# Nanobody mutations at the surface of an HTH cro/C1-type protein

The target is an HTH cro/C1-type domain-containing protein from Thermoplasmata.

Target sequence: MTFKTPCEKIVWNLLPAIRRELAISLINKQKLSQKEVAEKLGISEAAVSRYINGKRGGLGILKNEKVKNQIDKSAKKIINGNEEIVIKETCQVCKLLQTNEILIDIA

Starting nanobody, numbered sequentially along its chain: QVQLQESGGGLVQAGGSLRLSCAASGSTDSIDVSGWYRQAPGKEREFVAGIIGKFFTLYADSVKGRFTISRDNAKNTVYLQMNSLKPEDTAVYYCAVKLDDDGYGFGPGPEYFDYWGQGTQVTVSS

Modelled complex:
């Protein structure tokens, strides 16, 4: 129940961008439907639609190849995972963004 | 529009428990983040707990291990189970929601939330 990762304090700012990129990877590379993505990520189908059909891309986190590769790797693990896997994989992306000198443009 | 109604506050002795409820009505399909804030006399409103989507819960350090946030999507209701209450938990408790993300960040500050309830008083006697 509790979000218990090293990135807990900063997840507020990063979670929307991470969710967006995971959703895109799950649909485009793993071929899940929007309904399946919603179930896997624990969000509504409306939220999935808004993430993937938004006005702009996310916060530019895929500009970095390490982040891009981690997103795709995490999406693969989420397919066969439960909510614990989703939390763990989200934290892996968050940690990569924070601890490997990868900057996130937040306007 | 979303309207929020808190309930479950009251007077309780230190060490006791209370369960707050926040019922949401209106355009609730768009809600992504639900949170609880509190404001003690003479202090600024502070974040207590939040639930993001179905899975992600966050807590202020001062309440970790004692408070639990949960959601019942069928009732559009968010709960805050408060155990091992202390006099410093005395405050007006507010629920708040943020509608769907569009890829922008959000934070624990009150400026990130779109709709607020009227508040419910919790008083913990020593």
């Amino acid at each position: 129940m509790t979000f218990k990762t090293p990135c807990e304090k900063i997840v507020w700012n990063l979670l929307p961008a991470i969710r967006r990129e995971l959703a895109i990877s799950l649909i485009n590379k793993q071929k899940l439907s929007q309904k399946e993505v919603a179930e896997k990520l624990g969000i509504s189908e409306a939220a999935v639609s808004r993430y993937i059909n938004g006005k702009r891309g996310g916060l530019g986190i895929l500009k970095n190849e390490k982040v891009k590769n981690q997103i795709d790797k995490s999406a693969k693990k989420i397919i066969n995972g439960n909510e614990e896997i989703v939390i763990k994989e989200t934290c892996q992306v968050c940690k990569l963004l924070q601890t490997n000198e990868i900057l996130i443009d937040i306007a | 529009q979303v309207q929020l109604q808190e309930s479950g506050g009251g007077l309780v002795q230190a060490g006791g428990s209370l369960r707050l409820s926040c019922a949401a009505s209106g355009s609730t399909d768009s809600i992504d983040v639900s949170g609880w804030y509190r404001q003690a006399p003479g202090k600024e409103r502070e974040f207590v707990a939040g639930i993001i989507g179905k899975f992600f819960t966050l807590y202020a350090d001062s309440v970790k291990g004692r408070f639990t946030i949960s959601r019942d999507n069928a009732k559009n209701t968010v709960y805050l189970q408060m155990n091992s209450l202390k006099p410093e938990d005395t405050a007006v408790y507010y629920c708040a929601v943020k509608l769907d993300d569009d890829g922008y960040g959000f934070g624990p500050g009150p400026e990130y939330f779109d709709y607020w309830g009227q508040g419910t008083q919790v008083t913990v006697s020593s």

All structures and binding effects here are computed rather than measured, so they may be mistaken.

## CDR2 near target W12

What is the verdict on L58I in the binder? Neutral, by prediction. Leucine lies against target F3, V11 and W12, while isoleucine, branching closer to the backbone, keeps only W12. The other contacts seem dispensable here. The starting design remains the reference, the best so far, on which each mutant is built and judged.

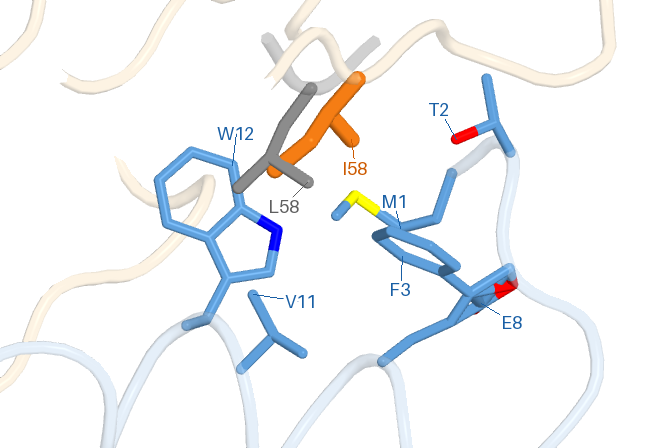
L58I beside target F3, V11 and W12, with the old side chain gray, the new one orange and target residues blue. Throughout, dashed lines are the polar contacts of just the one model drawn; a bond that most other predictions lack is treated as absent in the text.

Is I52A+T57F better, worse or a tie? Predicted better, and it becomes the reference. Alanine keeps target W12 but loses L15, and phenylalanine trades a hydrogen bond to target T2's backbone for glancing contacts. The pose shifts, bringing binder F56 against target V11 and binder F106 against target L14. That reseating may explain the gain, though neither mutation can be credited alone.

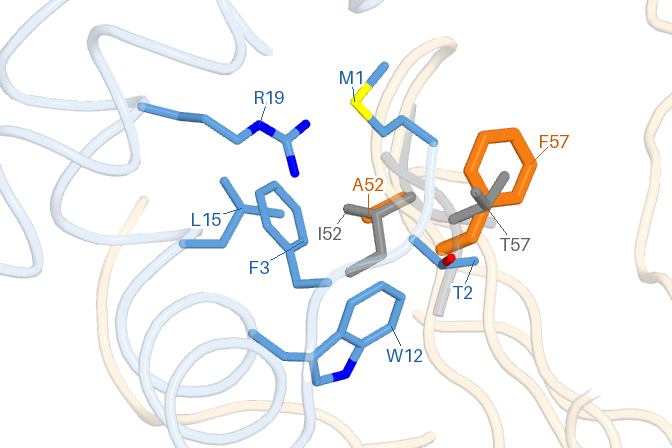
I52A+T57F with target T2, W12, L15 and R19.

## The CDR3 loop

Is K54R+Y104D+F106Y tolerated without loss of affinity? Yes, predicted affinity even improves, and all three carry forward. Arginine retains the backbone pairing with target G42 and adds a hydrogen bond to target E39's backbone. Aspartate exchanges contact with target R56 for a hydrogen bond to target G58's backbone, while tyrosine keeps target L14, L59 and I106. The new polar bonds plausibly contribute.

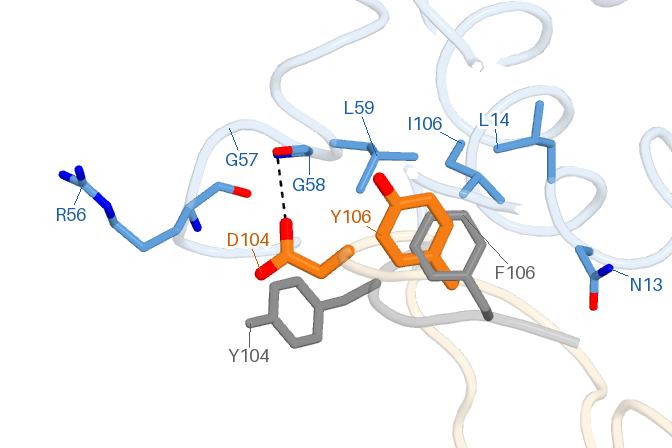
F106Y and Y104D among target L14, R56, G58, L59 and I106.

How should we judge Y112N? Strongly detrimental in the model, so the reference stands. Tyrosine only grazes target P16, and asparagine makes no lasting contact. Elsewhere, binder D32 switches its salt bridge from target R50 to R19, and contacts with target V86 and P16 disappear. The local contacts do not explain so large a loss.

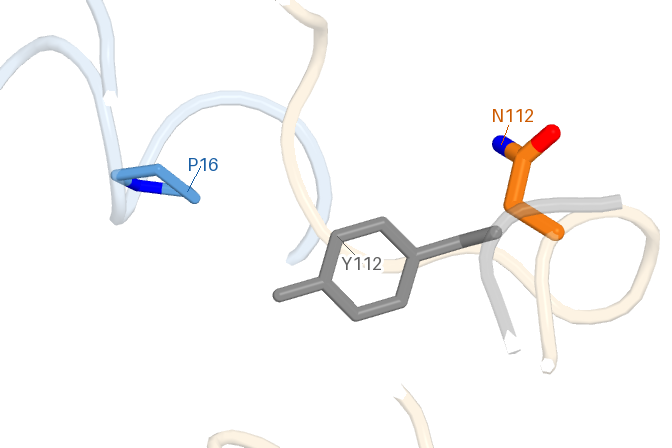
Y112N near target P16.

Better, worse or level: where does D100V+G105F fall? Better, as computed, giving a new reference. Valine gives up a salt bridge to target R50 but rests against that residue and target A47, while phenylalanine reaches target N13. Binder D102 now pairs with target R50, and binder D32 moves to target R19. The pair may add packing while leaving the arginine's charge compensated.

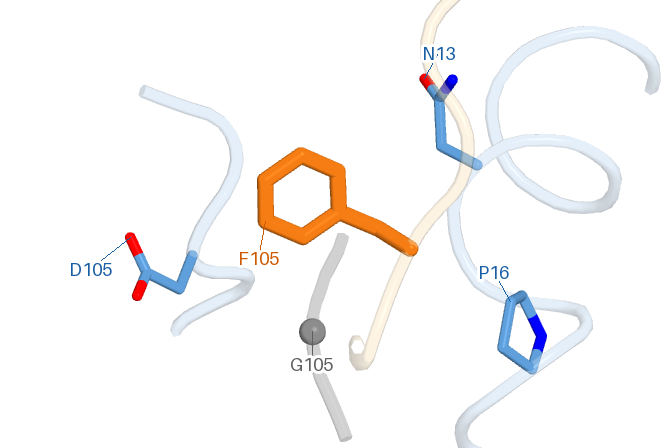
G105F near target N13, P16 and D105, with the old binder overlaid on the new pose.

## CDR2 and its neighbouring loops

Can the binder take A52Y+F55Q without losing affinity? No, predicted affinity falls. The pose shifts, with tyrosine reaching target L15, P16 and R19. Glutamine forms hydrogen bonds but abandons phenylalanine's packing against target L41, G42 and E83. Binder D32 and D102 lose their salt bridges, and the new contacts apparently fail to compensate.

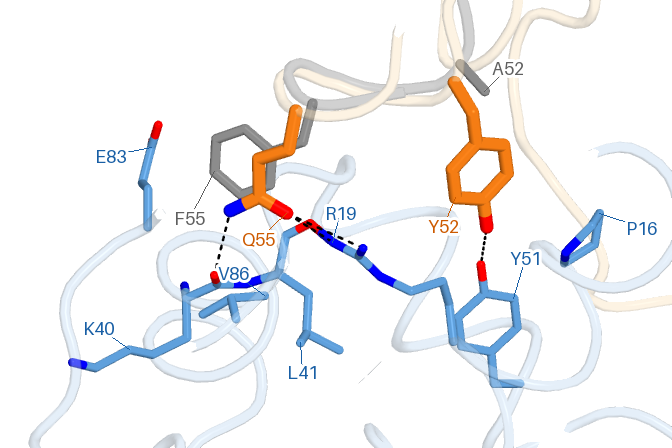
F55Q and A52Y with target P16, R19, K40, L41 and V86.

What is the verdict on V33A+A52V+V100D? Strongly detrimental, by prediction. No reliable pose emerges, so we can read only the old contacts: binder V33 and A52 against target W12, and binder V100 against target A47 and R50. Either patch could be disturbed.

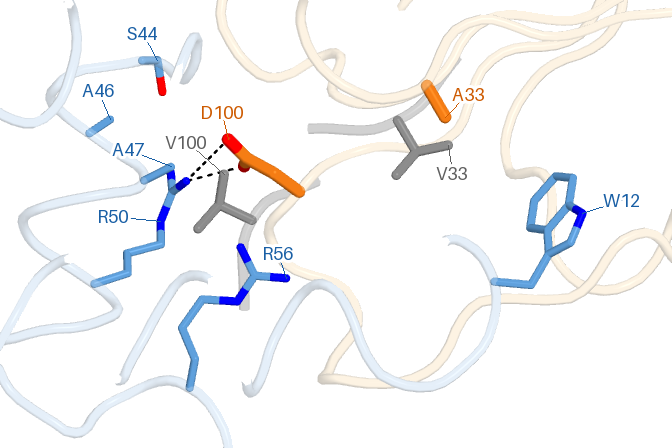
V100D and V33A with target W12, A47 and R50.

Would you call Y112N, made on the present reference, better, worse or tied? Better in the model, and it is kept. Neither side chain steadily touches the target. Binder L58 gains target K9 and binder F105 gains target I106, suggesting an indirect effect without explaining the reversal. A mutation's outcome can depend on the surrounding sequence.

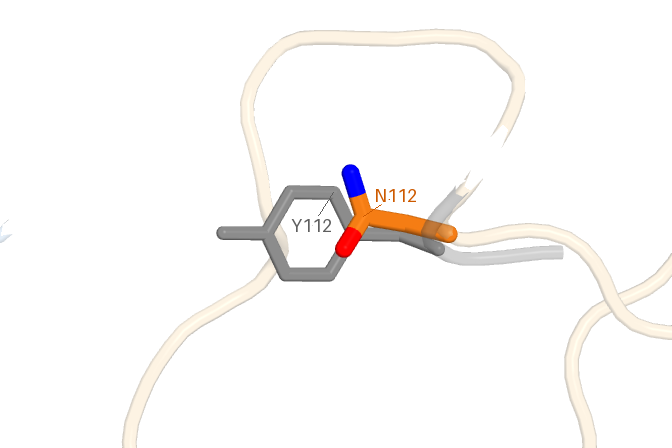
Y112N, with no target residue close enough to draw.

Does affinity survive R54G+F55L? No, it is predicted to drop sharply. Glycine loses the hydrogen bonds to target E39 and G42. Leucine keeps target E83 and V86 but loses L41, G42 and I87. A more flexible loop with a smaller hydrophobic side chain probably covers this patch poorly.

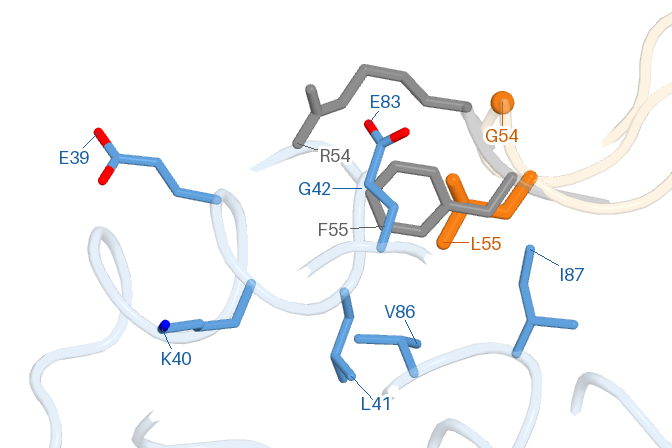
F55L and R54G beside target E39, L41, G42, V86 and I87.

How does D32L+F55R fare? It is computed to be very detrimental, with no dependable pose. Leucine cannot reproduce the salt bridge to target R19, and arginine brings charge where phenylalanine meets target L41, V86 and I87. Either mismatch could be responsible.

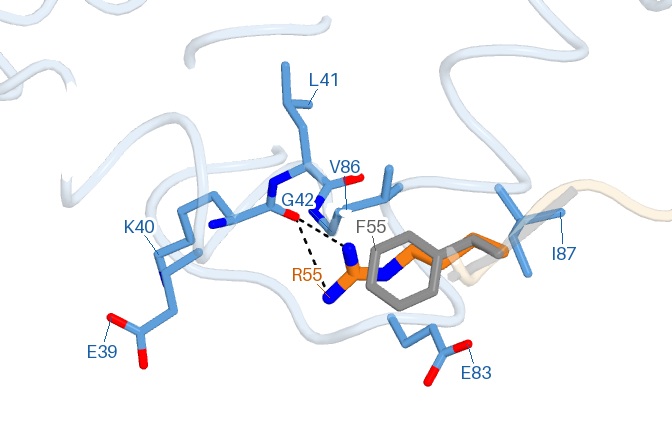
F55R with target L41, G42, E83, V86 and I87.

Is G53Y+R54L+V100D better, worse or even? Far worse, by prediction, and its placement is uncertain. Tyrosine adds bulk where glycine skims target R19 and G42, leucine cannot make arginine's side-chain bond to target E39, and aspartate returns charge beside target A47 and R50. Their effects cannot be separated.

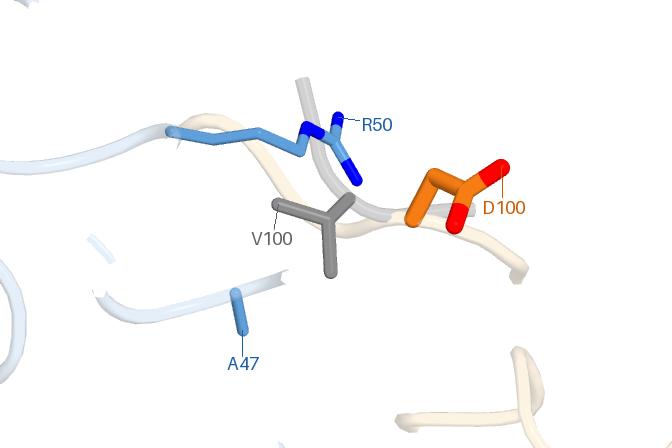
V100D beside target A47 and R50.

## Around target W12, R20 and R50

Is F57A+L58I+D104T tolerated with affinity intact? No, modelled affinity falls steeply. Binder F57 has little contact to lose, and isoleucine gives up target K9. Binder D104, however, forms a salt bridge with target R20 and hydrogen bonds to the backbones of target A17, G58 and L59, whereas threonine merely brushes target P16. Losing that network is a plausible cause, though not isolated.

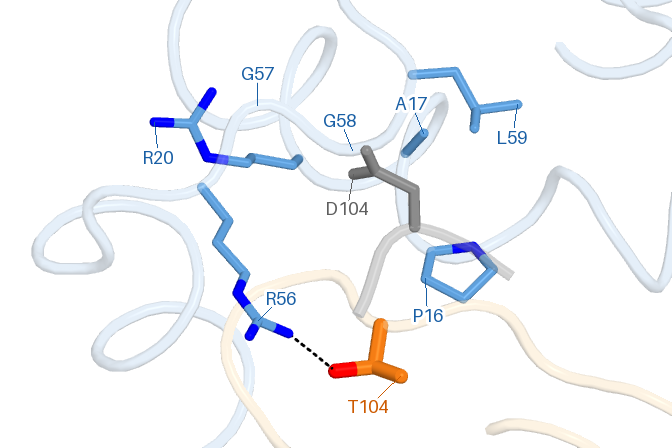
D104T among target P16, A17, R20, G58 and L59.

What should we make of F56L+D104N? It is strongly detrimental in the prediction. Leucine keeps target L15 and I87 but loses V11 and T90. Asparagine resembles aspartate without the charge, yet the network around target R20 disappears, as does binder D102's salt bridge. Both ring size and charge may matter.

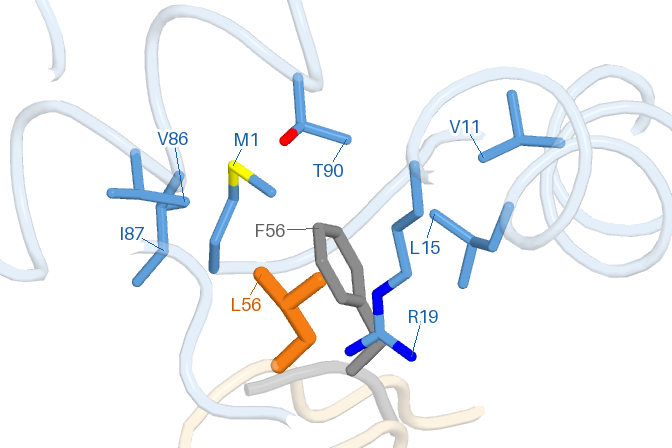
F56L with target V11, L15, I87 and T90.

Which describes V33L+G50N+D102T: better, worse or tied? Much worse, as computed. Leucine and asparagine both contact target W12. Threonine preserves the backbone hydrogen bond to target R20 but loses the salt bridge to target R50. Lost charge pairing, crowding at the tryptophan, or both may be responsible.

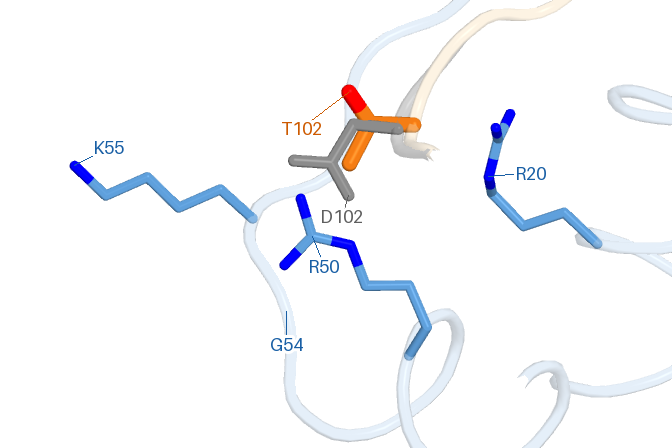
D102T near target R20, R50, G54 and K55.

## Around target R19 and G42

Can I51M+A52E be made at no cost in affinity? No, the predicted cost is large. Binder position 51 hardly engages the target either way. Glutamate leaves target W12 and forms a salt bridge with target R19, while binder D32 loses its own. The two acids may compete for one partner.

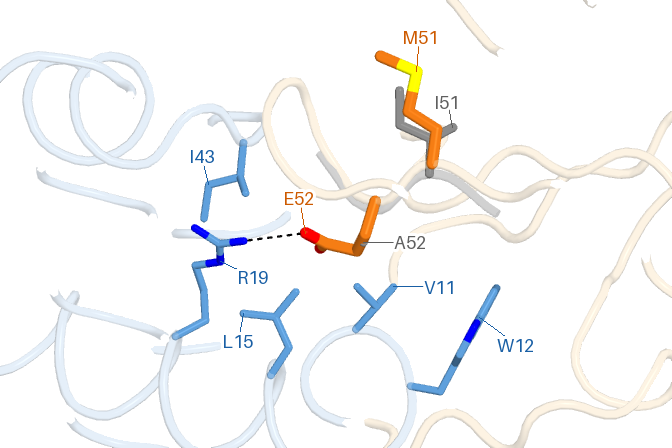
A52E and I51M with target W12, L15 and R19.

And the verdict on I51M+R54A? Strongly detrimental, the model says. Methionine, like isoleucine, only grazes target W12. Alanine keeps the backbone pairing with target G42 but loses the bond to target E39, and binder A52 loses its bond to target R19. Arginine's reach may matter, although methionine could also disturb the loop.

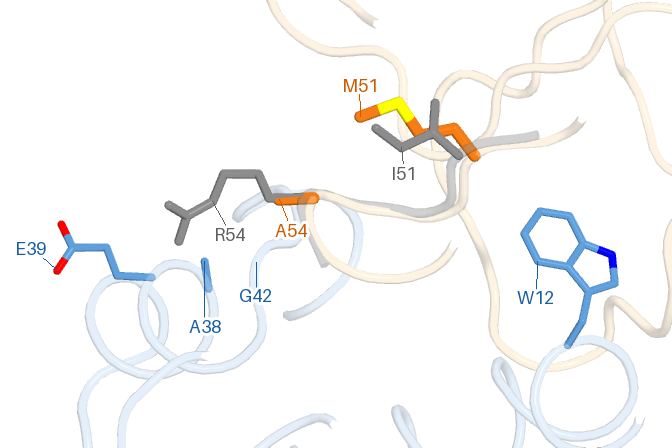
R54A and I51M with target W12, E39 and G42.

Does D32S come out better, worse or level? Far worse, by prediction. Serine replaces the salt bridge to target R19 with faint contact, and binder Y106 also loses its hydrogen bond to that arginine. Gains elsewhere do not compensate. This lone mutation points fairly directly to the value of the negative charge.

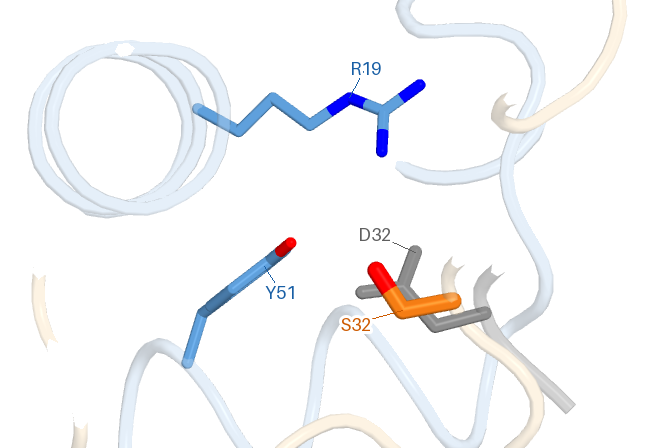
D32S beside target R19 and Y51.

Is affinity preserved in V33L+Y106Q? No, a large loss is predicted. Binder Y106 lies against target W12, L15 and P16 and hydrogen-bonds to target N13 and R19. In the mutant the pose shifts, and neither new residue holds a contact. Glutamine probably cannot replace the ring, though leucine, losing valine's contact with target W12, may share the blame.

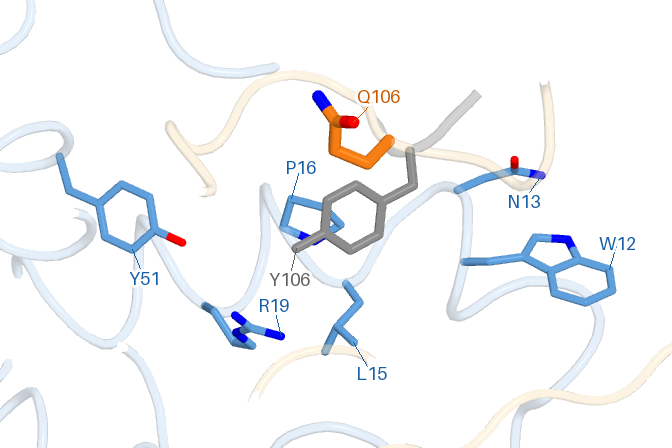
Y106Q among target W12, N13, L15, P16 and R19.

How should we judge A52Y alone? Strongly detrimental, as modelled. Tyrosine adds packing against target L15, P16 and R19, but alanine's backbone bond to that arginine goes. Binder Y106 loses target L15, and binder D104 loses its bond to target A17. The ring seems to gain its contacts at CDR3's expense.

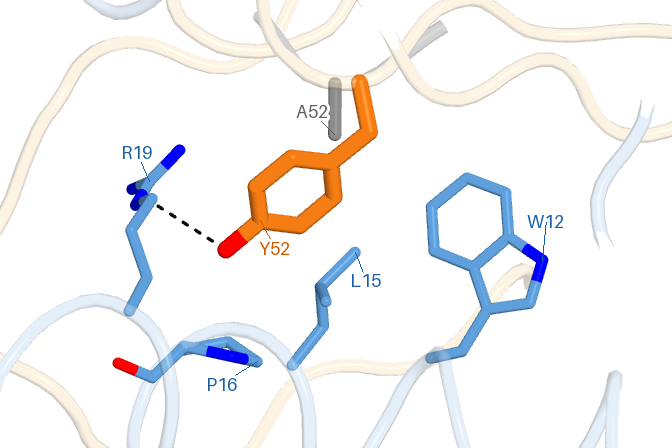
A52Y with target W12, L15, P16 and R19.

## The whole interface

The best design carries I52A+K54R+T57F+D100V+Y104D+G105F+F106Y+Y112N. It is predicted to bind far better than the start, with a confidently modelled interface.

Its sequence: QVQLQESGGGLVQAGGSLRLSCAASGSTDSIDVSGWYRQAPGKEREFVAGIAGRFFFLYADSVKGRFTISRDNAKNTVYLQMNSLKPEDTAVYYCAVKLVDDGDFYGPGPENFDYWGQGTQVTVSS

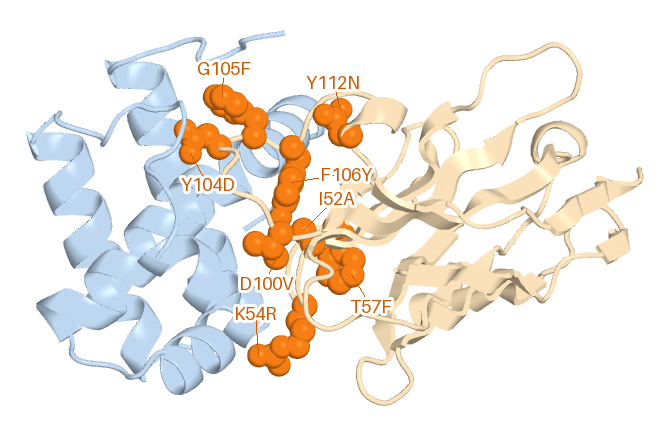
The final complex, target pale blue and binder pale orange, with side chains that differ from the start as orange spheres.

What, then, does this target want? The predictions favor aromatic rings over its hydrophobic surfaces: binder F55 and F56 around target I87, binder F105 against target L14, L59, I104 and I106, and binder Y106 across target W12, L15 and P16. Smaller nonpolar residues complete the fit, with binder V33, A52 and L58 around target W12 and binder V100 against target A47.

They also favor acids facing the target's arginines: binder D32, D104 and D102 pair with target R19, R20 and R50, respectively. Only the first is tested by a lone mutation. Long basic side chains suit binder R54, which reaches target E39's backbone, and the unvaried binder K64, which pairs with target E8.

On the binder, the predictions argue against bulk or charge at 52, removing those acids, shortening R54, or replacing the rings at 55, 56 and 106, though much of that evidence comes from combined mutations. They favor N112 only in the later background, so a mutation is worth reassessing once its surroundings change.